# Substitutions in a minibinder against a thioredoxin domain-containing protein

The target is a thioredoxin domain-containing protein from Bacteroidales.

Target sequence: MNKIVLTLALVFGMTACGNNTAKNSSGTEQQTAQSEKQDRVEVLYFHGKQRCATCMAIEKNAKEAVEAQFEAQLKNGALVFKTIDISKEENEAIADKYEVTWSSLFLVRYQSGKESAEDLTKYAFANARTAPDTFKQGLTEKINGLLD

Starting binder sequence: MRKYRREMREFREYLEENPMLYEIVSETFDELFRKVEEDEPLTPNQERLVERMLRRFRREYKQ

Modelled complex:
């Protein structure tokens, strides 16, 4: 039996007060769990570390489209736009969830605790640099369909 | 690195004939291919990406 177990002891903060005041025990989570419960649409752009002209055009034009057409929804959280660098270890879990291997554009809807995802990567690469108005119009139409 | 070399070369050959796919993958593929060809160690994240990349190649494009 191999017994090499590297146990990482987590040191929890000590409050000597003796009562763990429940008022602040809800913690300081960056509200990821609460974001999962909220109905919303997410535009997820996964990218590599370096510059690719088409990759940068996708990011720029997707951001421009959502900011121009969905300002209210961005402010209230009904629409979220995220860029995710897949070369970073902290992004491994979200990249694994969608099986992302290279630059990819996803539309994700959370509705009543259910998730659907659509991979728009080929659409984005075909249109974002060479036909930016077409790309923005199609992206906008898809987002509108998911928000309804 | 040597265990990936044959399939990475197959994928590179496919990409040479499929320039739109190459444009999509190049930002990730080029460095990984170079490291595999030069027998340079991959980081754990890079190895994970190579394995997923080849799995997707086999599933979606290889035929």
């Amino acid at each position: 039996m191999n017994k090499i177990v590297l146990t990482l002891a987590l040191v929890f903060g000590m409050t000597a007060c003796g009562n763990n005041t429940a008022k602040n025990s809800s913690g300081t989570e960056q509200q990821t769990a609460q974001s999962e419960k909220q109905d919303r649409v997410e535009v997820l752009y996964f990218h590599g570390k370096q510059r690719c002209a088409t990759c940068m055009a996708i990011e720029k034009n997707a951001k421009e489209a959502v900011e121009a057409q969905f300002e209210a929804q961005l402010k209230n959280g009904a629409l979220v736009f995220k860029t995710i660098d897949i070369s970073k270890e902290e992004n491994e879990a979200i990249a694994d969830k969608y099986e992302v291997t290279w630059s990819s554009l996803f539309l994700v809807r959370y509705q009543s605790g259910k998730e659907s995802a659509e991979d728009l990567t080929k659409y984005a690469f075909a249109n974002a640099r060479t036909a930016p108005d077409t790309f923005k119009q199609g992206l906008t139409e898809k987002i509108n369909g998911l928000l309804d | 690195m040597r265990k990936y070399r044959r399939e990475m070369r197959e994928f590179r050959e496919y990409l040479e004939e499929n320039p739109m796919l190459y444009e999509i993958v190049s930002e990730t593929f080029d460095e990984l291919f170079r490291k595999v060809e030069e027998d340079e160690p991959l980081t754990p994240n890079q190895e994970r990406l190579v394995e997923r990349m080849l799995r997707r190649f086999r599933r979606e494009y290889k035929q």

All structures and binding outcomes here are computed from models of the two proteins together, and none is measured.

## Asparagine in place of Glu23

Q: Should asparagine in place of the binder's Glu23 be avoided?

A: Not necessarily; it is predicted to be neutral. Glu23 hydrogen-bonds to target Thr54, rests against Thr54 and Phe125, and forms a salt bridge with Arg129. The shorter, uncharged asparagine only grazes Thr54 and Phe125, which suggests that the lost interactions add little. The parent sequence, meaning the best design so far, stays unchanged.

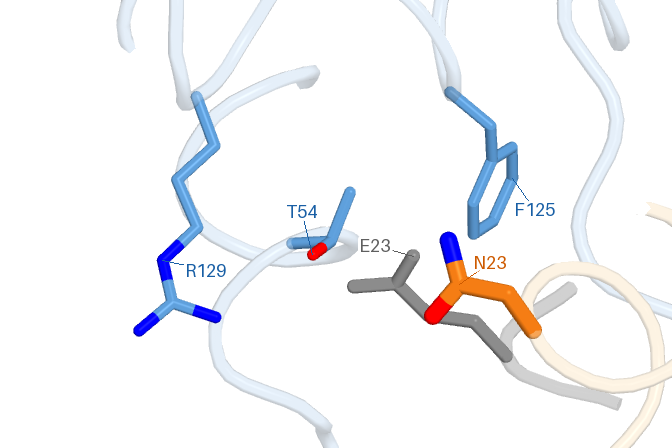
Asparagine (orange) in place of binder Glu23 (gray), with target Thr54, Phe125 and Arg129 (blue). Each close-up shows one of several predicted models, with close polar atoms joined by dashes; the discussion ignores those that don't recur across predictions.

## Methionine in place of Arg48

Q: What is the binding consequence of methionine in place of the binder's Arg48?

A: Essentially unaltered binding is predicted. Methionine gives up arginine's salt bridges to target Glu92 and Asp96 but still lies against Glu92, which binder Asn45 now also touches. Surface salt bridges compete with water, which may explain why they can be spared. Arg48 stays.

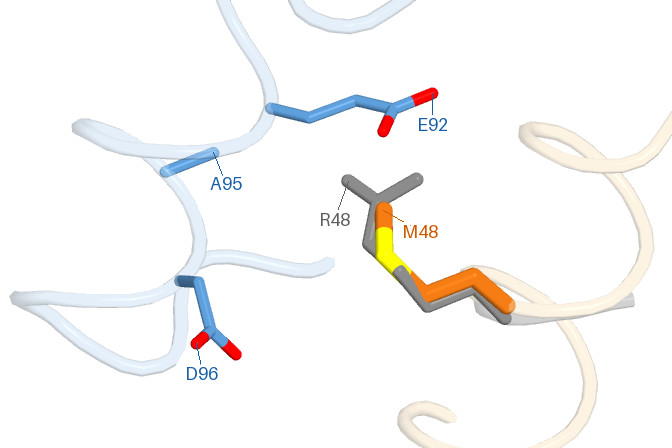
Methionine in place of binder Arg48, with target Glu92, Ala95 and Asp96.

## Phenylalanine in place of Leu49

Q: What happens when the binder carries phenylalanine in place of Leu49?

A: Predicted binding deteriorates. Leu49 only brushes target Ile86, Val100 and Thr101, and the variant cannot be placed reliably on the target. The rigid ring may be too bulky here, though there are no dependable contacts to confirm this. Leu49 is kept.

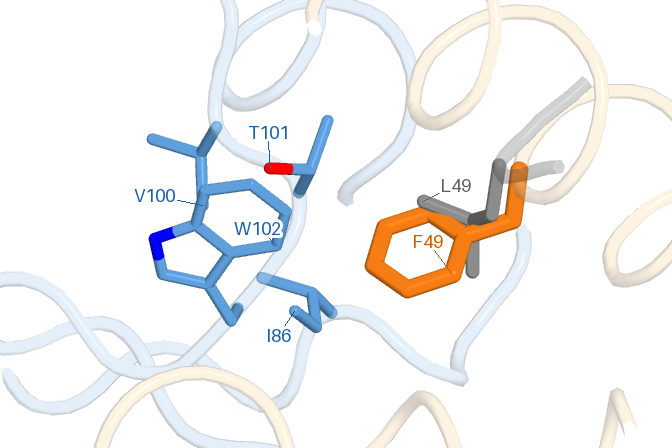
Phenylalanine in place of binder Leu49, with target Ile86, Val100, Thr101 and Trp102.

## Tyrosine in place of Glu23

Q: Is tyrosine in place of the binder's Glu23 likely to harm binding?

A: No, it is expected to be neutral in this parent sequence. Tyrosine preserves the hydrogen bond to target Thr54 and the contacts with Thr54 and Phe125, but loses the Arg129 salt bridge. Possibly in compensation, binder Ile24 reaches target Lys122, and binder Arg56 hydrogen-bonds to the backbone of target Glu99. The substitution is not adopted.

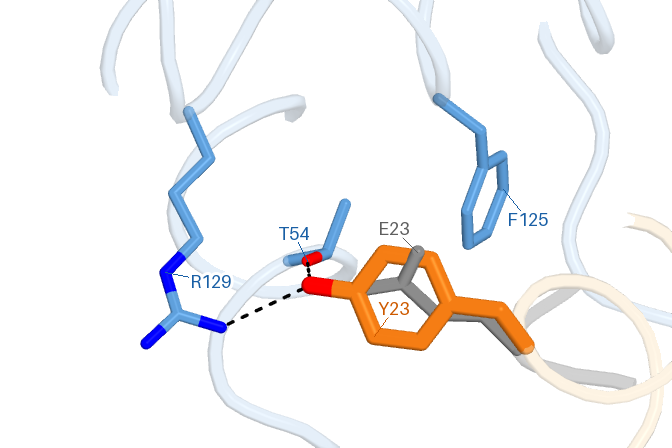
Tyrosine in place of binder Glu23, with target Thr54, Phe125 and Arg129.

## Valine in place of Met20

Q: Should valine in place of the binder's Met20 be avoided?

A: Not necessarily; modelled binding stays about level. Neither side chain makes lasting contact with the target from this spot in the second helix. A new contact between binder Asn45 and target Glu92 brings no clear benefit, and the parent sequence is unchanged.

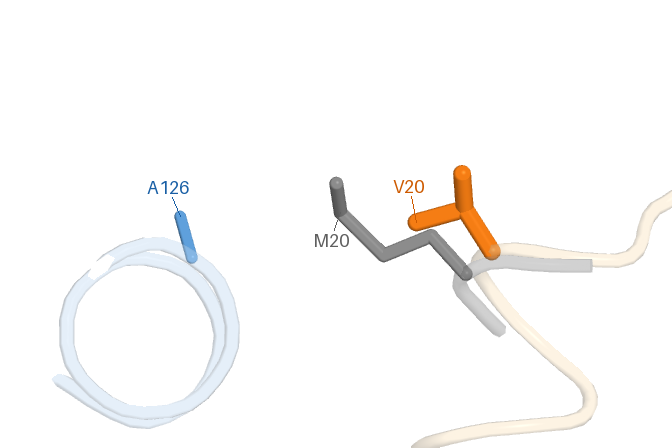
Valine in place of binder Met20, with target Ala126.

## Valine in place of Tyr14

Q: What does valine in place of the binder's Tyr14 mean for binding?

A: Little or no predicted change. Position 14 lies in the first helix, where neither tyrosine nor valine steadily touches the target, so removing the ring probably leaves the interface as it was. Tyr14 stays.

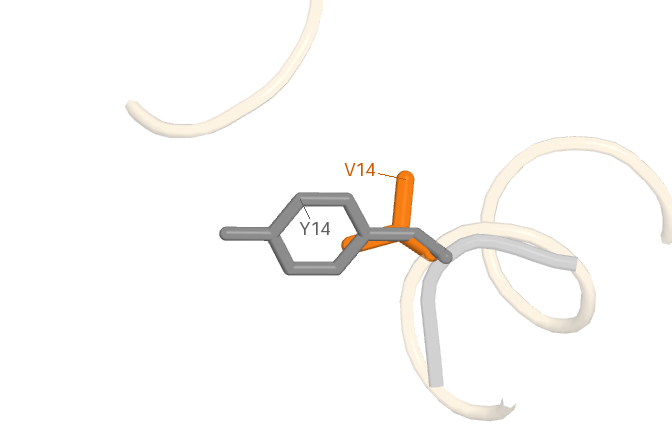
Valine in place of binder Tyr14, with no target residue near enough to show.

## Valine in place of Thr28

Q: What happens to binding when the binder carries valine in place of Thr28?

A: Binding is predicted to improve. Thr28, in the second helix, sits against target Trp102; valine keeps that contact and adds target Ile86. The two side chains are similar in shape, but valine has a methyl where threonine has a hydroxyl, which probably suits these hydrophobic neighbours better. Val28 joins the parent sequence.

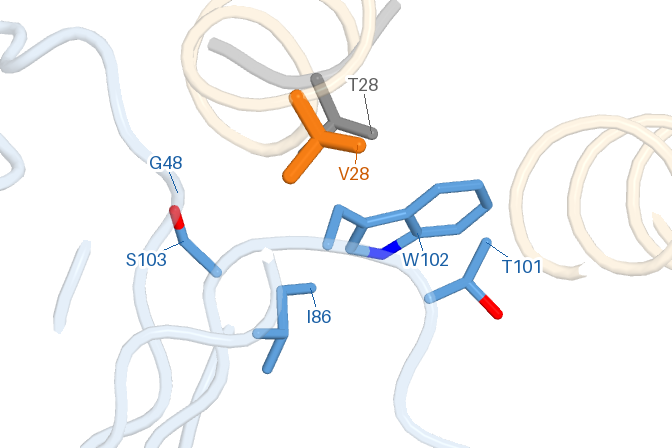
Valine in place of binder Thr28, with target residues including Ile86 and Trp102.

## Phenylalanine in place of Met20

Q: Is phenylalanine in place of the binder's Met20 likely to be harmful?

A: No, it is predicted to be beneficial. In the current parent sequence, Met20 only skims target Phe125. Phenylalanine settles against target Lys122, Phe125 and Ala126, while binder Ile24 gains contact with target Thr121. Since valine made no difference here, the gain plausibly comes from the ring's reach and broad surface. Phe20 is carried forward.

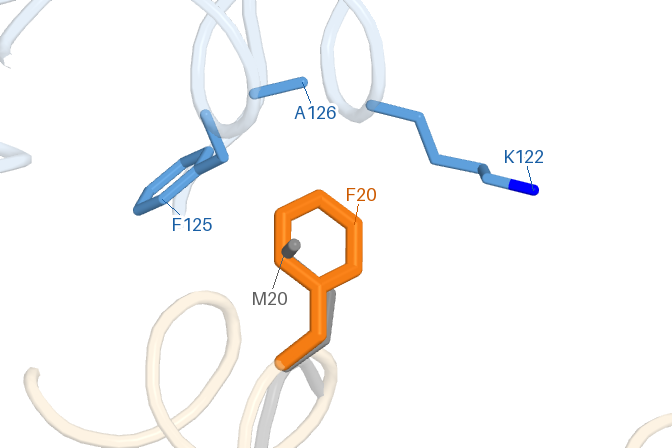
Phenylalanine in place of binder Met20, with target Lys122, Phe125 and Ala126.

## Tryptophan in place of Glu27

Q: Should tryptophan in place of the binder's Glu27 be avoided?

A: Yes, predicted binding drops sharply. From the second helix, Glu27 nestles among target Gly48, Gln50, Arg51, Cys52 and Cys55. It hydrogen-bonds to Ser103 and the backbones of Gly48 and Cys52, and forms a salt bridge with Arg51. With tryptophan, no trustworthy bound arrangement emerges. The large ring probably neither fits this loop nor replaces the carboxylate's hydrogen bonds. Glu27 stays.

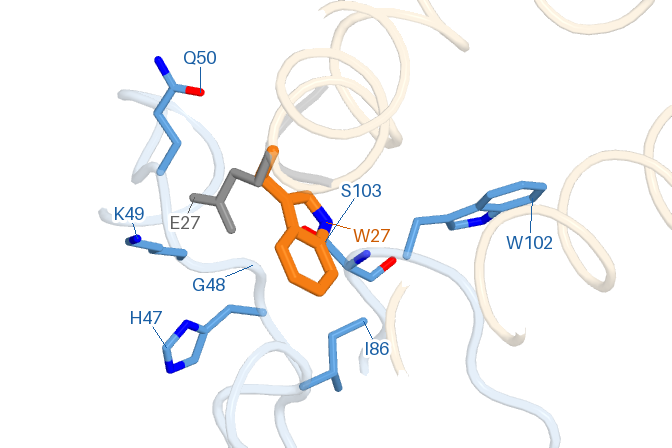
Tryptophan in place of binder Glu27, overlaid on the parent sequence's pose, with target residues including Gly48, Gln50 and Ser103.

## Histidine in place of Ile24

Q: What is the binding consequence of histidine in place of the binder's Ile24?

A: Greatly reduced binding is predicted. Ile24 presses against target Trp102, Thr121 and Phe125. Histidine retains Trp102 and Phe125 and makes a backbone-to-backbone hydrogen bond with target Ser103, but loses Thr121. One helical turn away, binder Phe20 also loses target Lys122, Phe125 and Ala126. The polar ring seems to unsettle the whole hydrophobic patch, and Ile24 is kept.

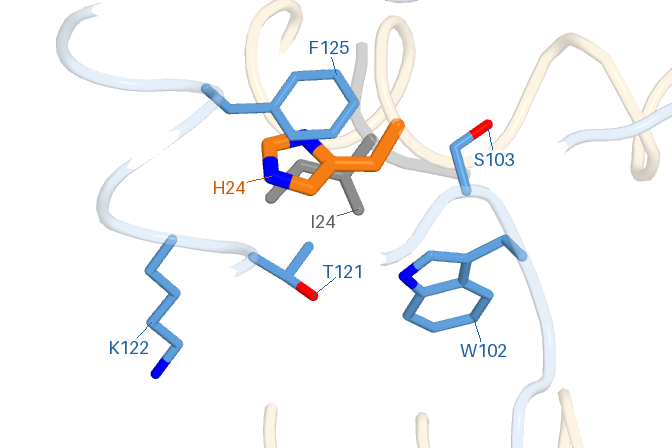
Histidine in place of binder Ile24, with target Trp102, Ser103, Thr121, Lys122 and Phe125.

## Histidine in place of Asn45

Q: What happens when the binder carries histidine in place of Asn45?

A: Modelled binding improves. Asn45, in the third helix, hydrogen-bonds to the backbone of target Ile86 and touches Glu92. Histidine does the same, adds a hydrogen bond to Glu92, and lies along target Ser87, Lys88 and Glu89. Its ring probably helps by covering more of this polar surface while still forming hydrogen bonds.

Other contacts shift too. Binder Glu31 and Arg48 gain salt bridges to target Lys49 and Glu89, respectively, and binder Leu49 meets target Ile86. Arg48 loses its bridge to target Asp96, while binder Arg52 releases target Thr101 and the Val100 backbone. His45 enters the parent sequence.

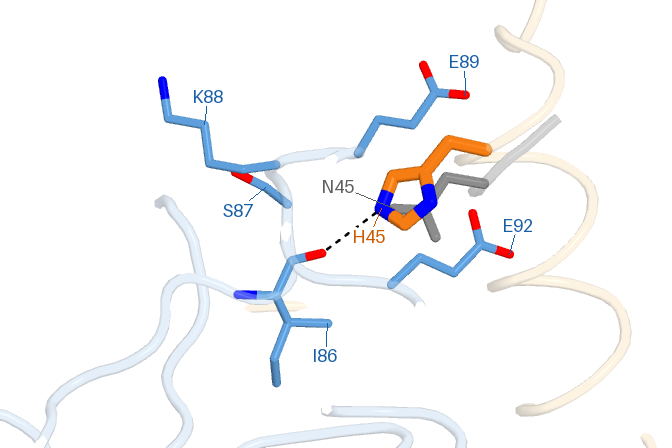
Histidine in place of binder Asn45, with target Ile86, Ser87, Lys88, Glu89 and Glu92.

## Lysine in place of Glu27

Q: Is lysine in place of the binder's Glu27 likely to harm binding?

A: Yes, it is predicted to be very harmful. Lysine still touches target Gln50, Arg51 and Cys52, but glutamate's hydrogen bonds to the loop and its salt bridge with Arg51 vanish. A positive charge is probably ill suited to a site that accommodates a carboxylate. Binder Glu23, Glu31 and His45 also lose contacts with target Thr54, Lys49 and Lys88, respectively, and new contacts from binder Arg52 do not compensate. Glu27 is retained.

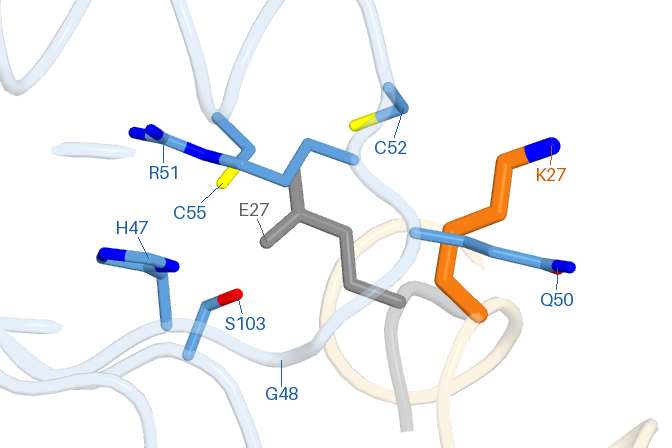
Lysine in place of binder Glu27, with target residues including Gly48, Gln50, Arg51 and Cys52.

## Leucine in place of Val25

Q: Should leucine in place of the binder's Val25 be avoided?

A: Yes, computed binding falls steeply. Both side chains touch target Trp102, but binder Phe20, Glu23 and Glu31 lose their respective contacts with target Lys122, Phe125 and Lys49. Glu23 now meets target Cys52, and binder Arg52 reaches target Glu99 and the Val100 backbone. This rearrangement suggests that the longer leucine nudges the second helix out of position. Val25 stays.

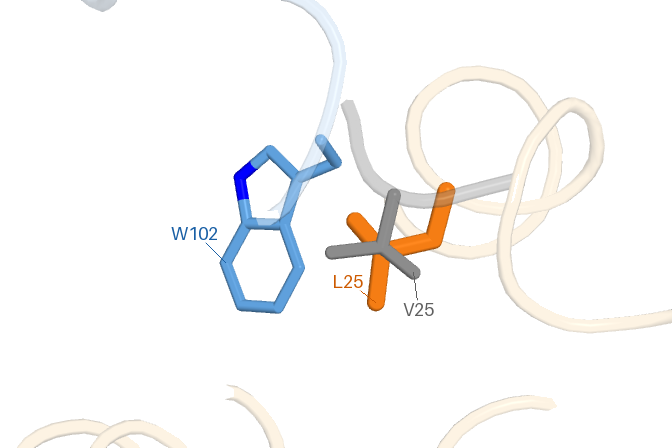
Leucine in place of binder Val25, with target Trp102.

## Methionine in place of Arg56

Q: What does methionine in place of the binder's Arg56 mean for binding?

A: Reduced binding is expected. Either residue reaches target Trp102 from the third helix, but with methionine, binder Tyr61 no longer does. Binder Arg52 also trades its salt bridge with target Glu92 for contacts with Asp96, Thr101 and the Val100 backbone. Poorer coverage of Trp102 may contribute to the loss. Arg56 is kept.

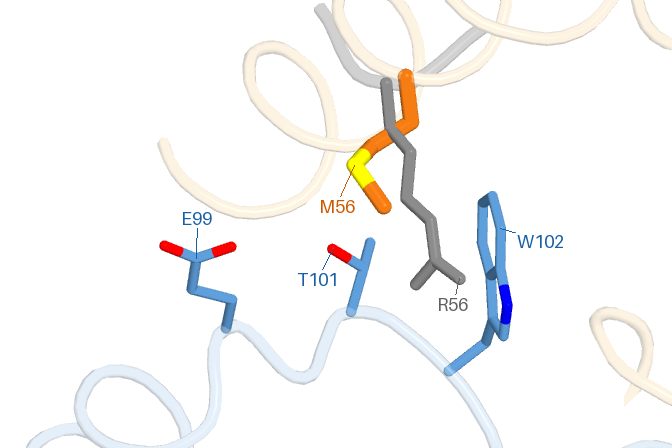
Methionine in place of binder Arg56, with target Glu99, Thr101 and Trp102.

## Tyrosine in place of Glu23, alongside Phe20, Val28 and His45

Q: What happens when the current parent sequence carries tyrosine in place of Glu23?

A: Predicted binding deteriorates, although this substitution was neutral earlier. Like glutamate, tyrosine hydrogen-bonds to target Thr54 and touches Thr54 and Phe125, so its own contacts do not explain the result. Elsewhere, binder Ile24 gains target Lys122, binder Leu49 moves from target Ile86 to Thr101, and binder Tyr61 leaves target Trp102. A substitution's effect apparently depends on the sequence around it. Glu23 stays.

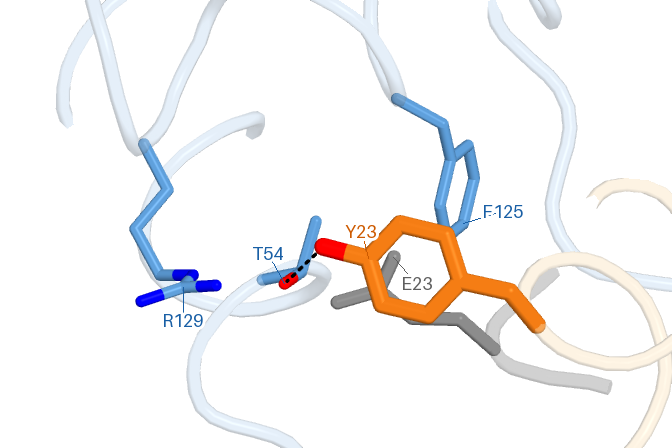
Tyrosine in place of binder Glu23, beside target Thr54, Phe125 and Arg129.

## Aspartate in place of Glu27

Q: Is aspartate in place of the binder's Glu27 likely to be harmful?

A: No, it is predicted to be neutral. The shorter acid loses target Cys52, Cys55 and the Arg51 salt bridge. It keeps hydrogen bonds to the backbones of target Gly48 and Lys49, and adds others to Ser103 and the Gln50 backbone. Set beside tryptophan and lysine, this suggests that a compact, hydrogen-bonding carboxylate matters more than the salt bridge itself. The parent sequence keeps Glu27.

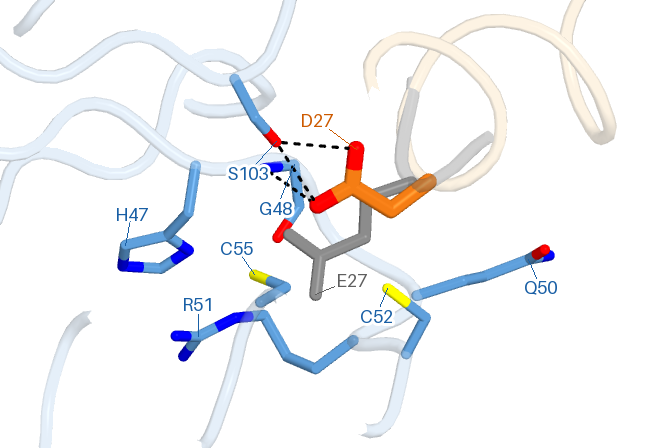
Aspartate in place of binder Glu27, with target residues including Gly48, Gln50, Arg51 and Ser103.

## Histidine in place of Arg52

Q: Should histidine in place of the binder's Arg52 be avoided?

A: Not necessarily; predicted binding is about the same. Arg52 forms salt bridges with target Glu92 and Asp96, whereas histidine only lightly touches Asp96 and Thr101. Its neighbours may compensate: binder Arg48 switches from target Glu89 to Asp96, and binder Arg56 hydrogen-bonds to target Thr101, though binder Met53 loses that residue. The substitution is not adopted.

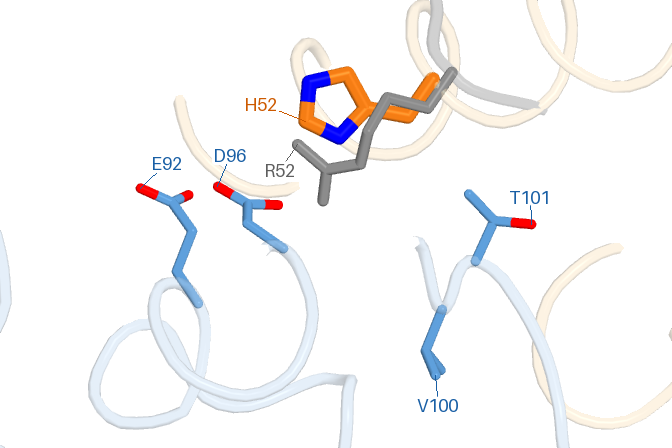
Histidine in place of binder Arg52, with target Glu92, Asp96, Val100 and Thr101.

## The design with Phe20, Val28 and His45

The best design carries phenylalanine in place of Met20, valine in place of Thr28 and histidine in place of Asn45. It is predicted to bind far better than the starting design, and its interface is modelled with confidence.

Final binder sequence: MRKYRREMREFREYLEENPFLYEIVSEVFDELFRKVEEDEPLTPHQERLVERMLRRFRREYKQ

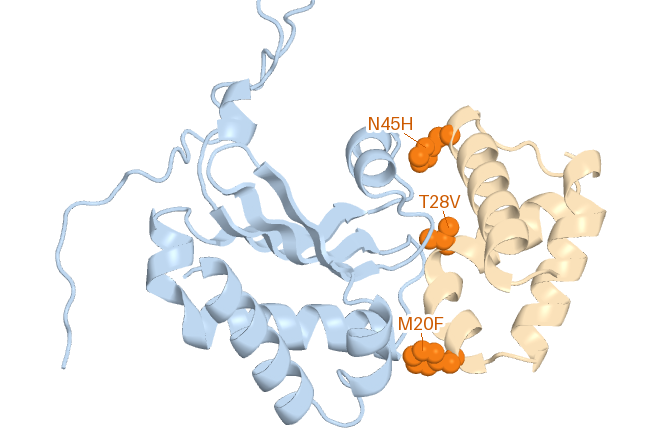
The whole final complex, with the target pale blue, the binder pale orange and the substituted side chains as orange spheres.

## What this target wants from a binder

The predictions favor close, largely hydrophobic packing around target Trp102, supplied by binder Phe11, Ile24, Val25, Val28, Met53, Arg56 and Tyr61. Compact, branched, nonpolar side chains suit binder positions 24, 25 and 28, and an aromatic ring at 20 extends the patch across target Lys122, Phe125 and Ala126.

For polar contacts, they favor glutamate or aspartate at binder position 27, facing the target loop from Gly48 to Cys52, and histidine at 45, beside target Ile86 to Glu92. Binder positions 14, 48 and 52 each tolerate the one replacement tried, while tolerance at 23 depends on the surrounding sequence.

The predictions argue most strongly against tryptophan or lysine at binder position 27, histidine at 24 and leucine at 25. They also disfavor phenylalanine at 49, methionine at 56 and, in the final design, tyrosine at 23.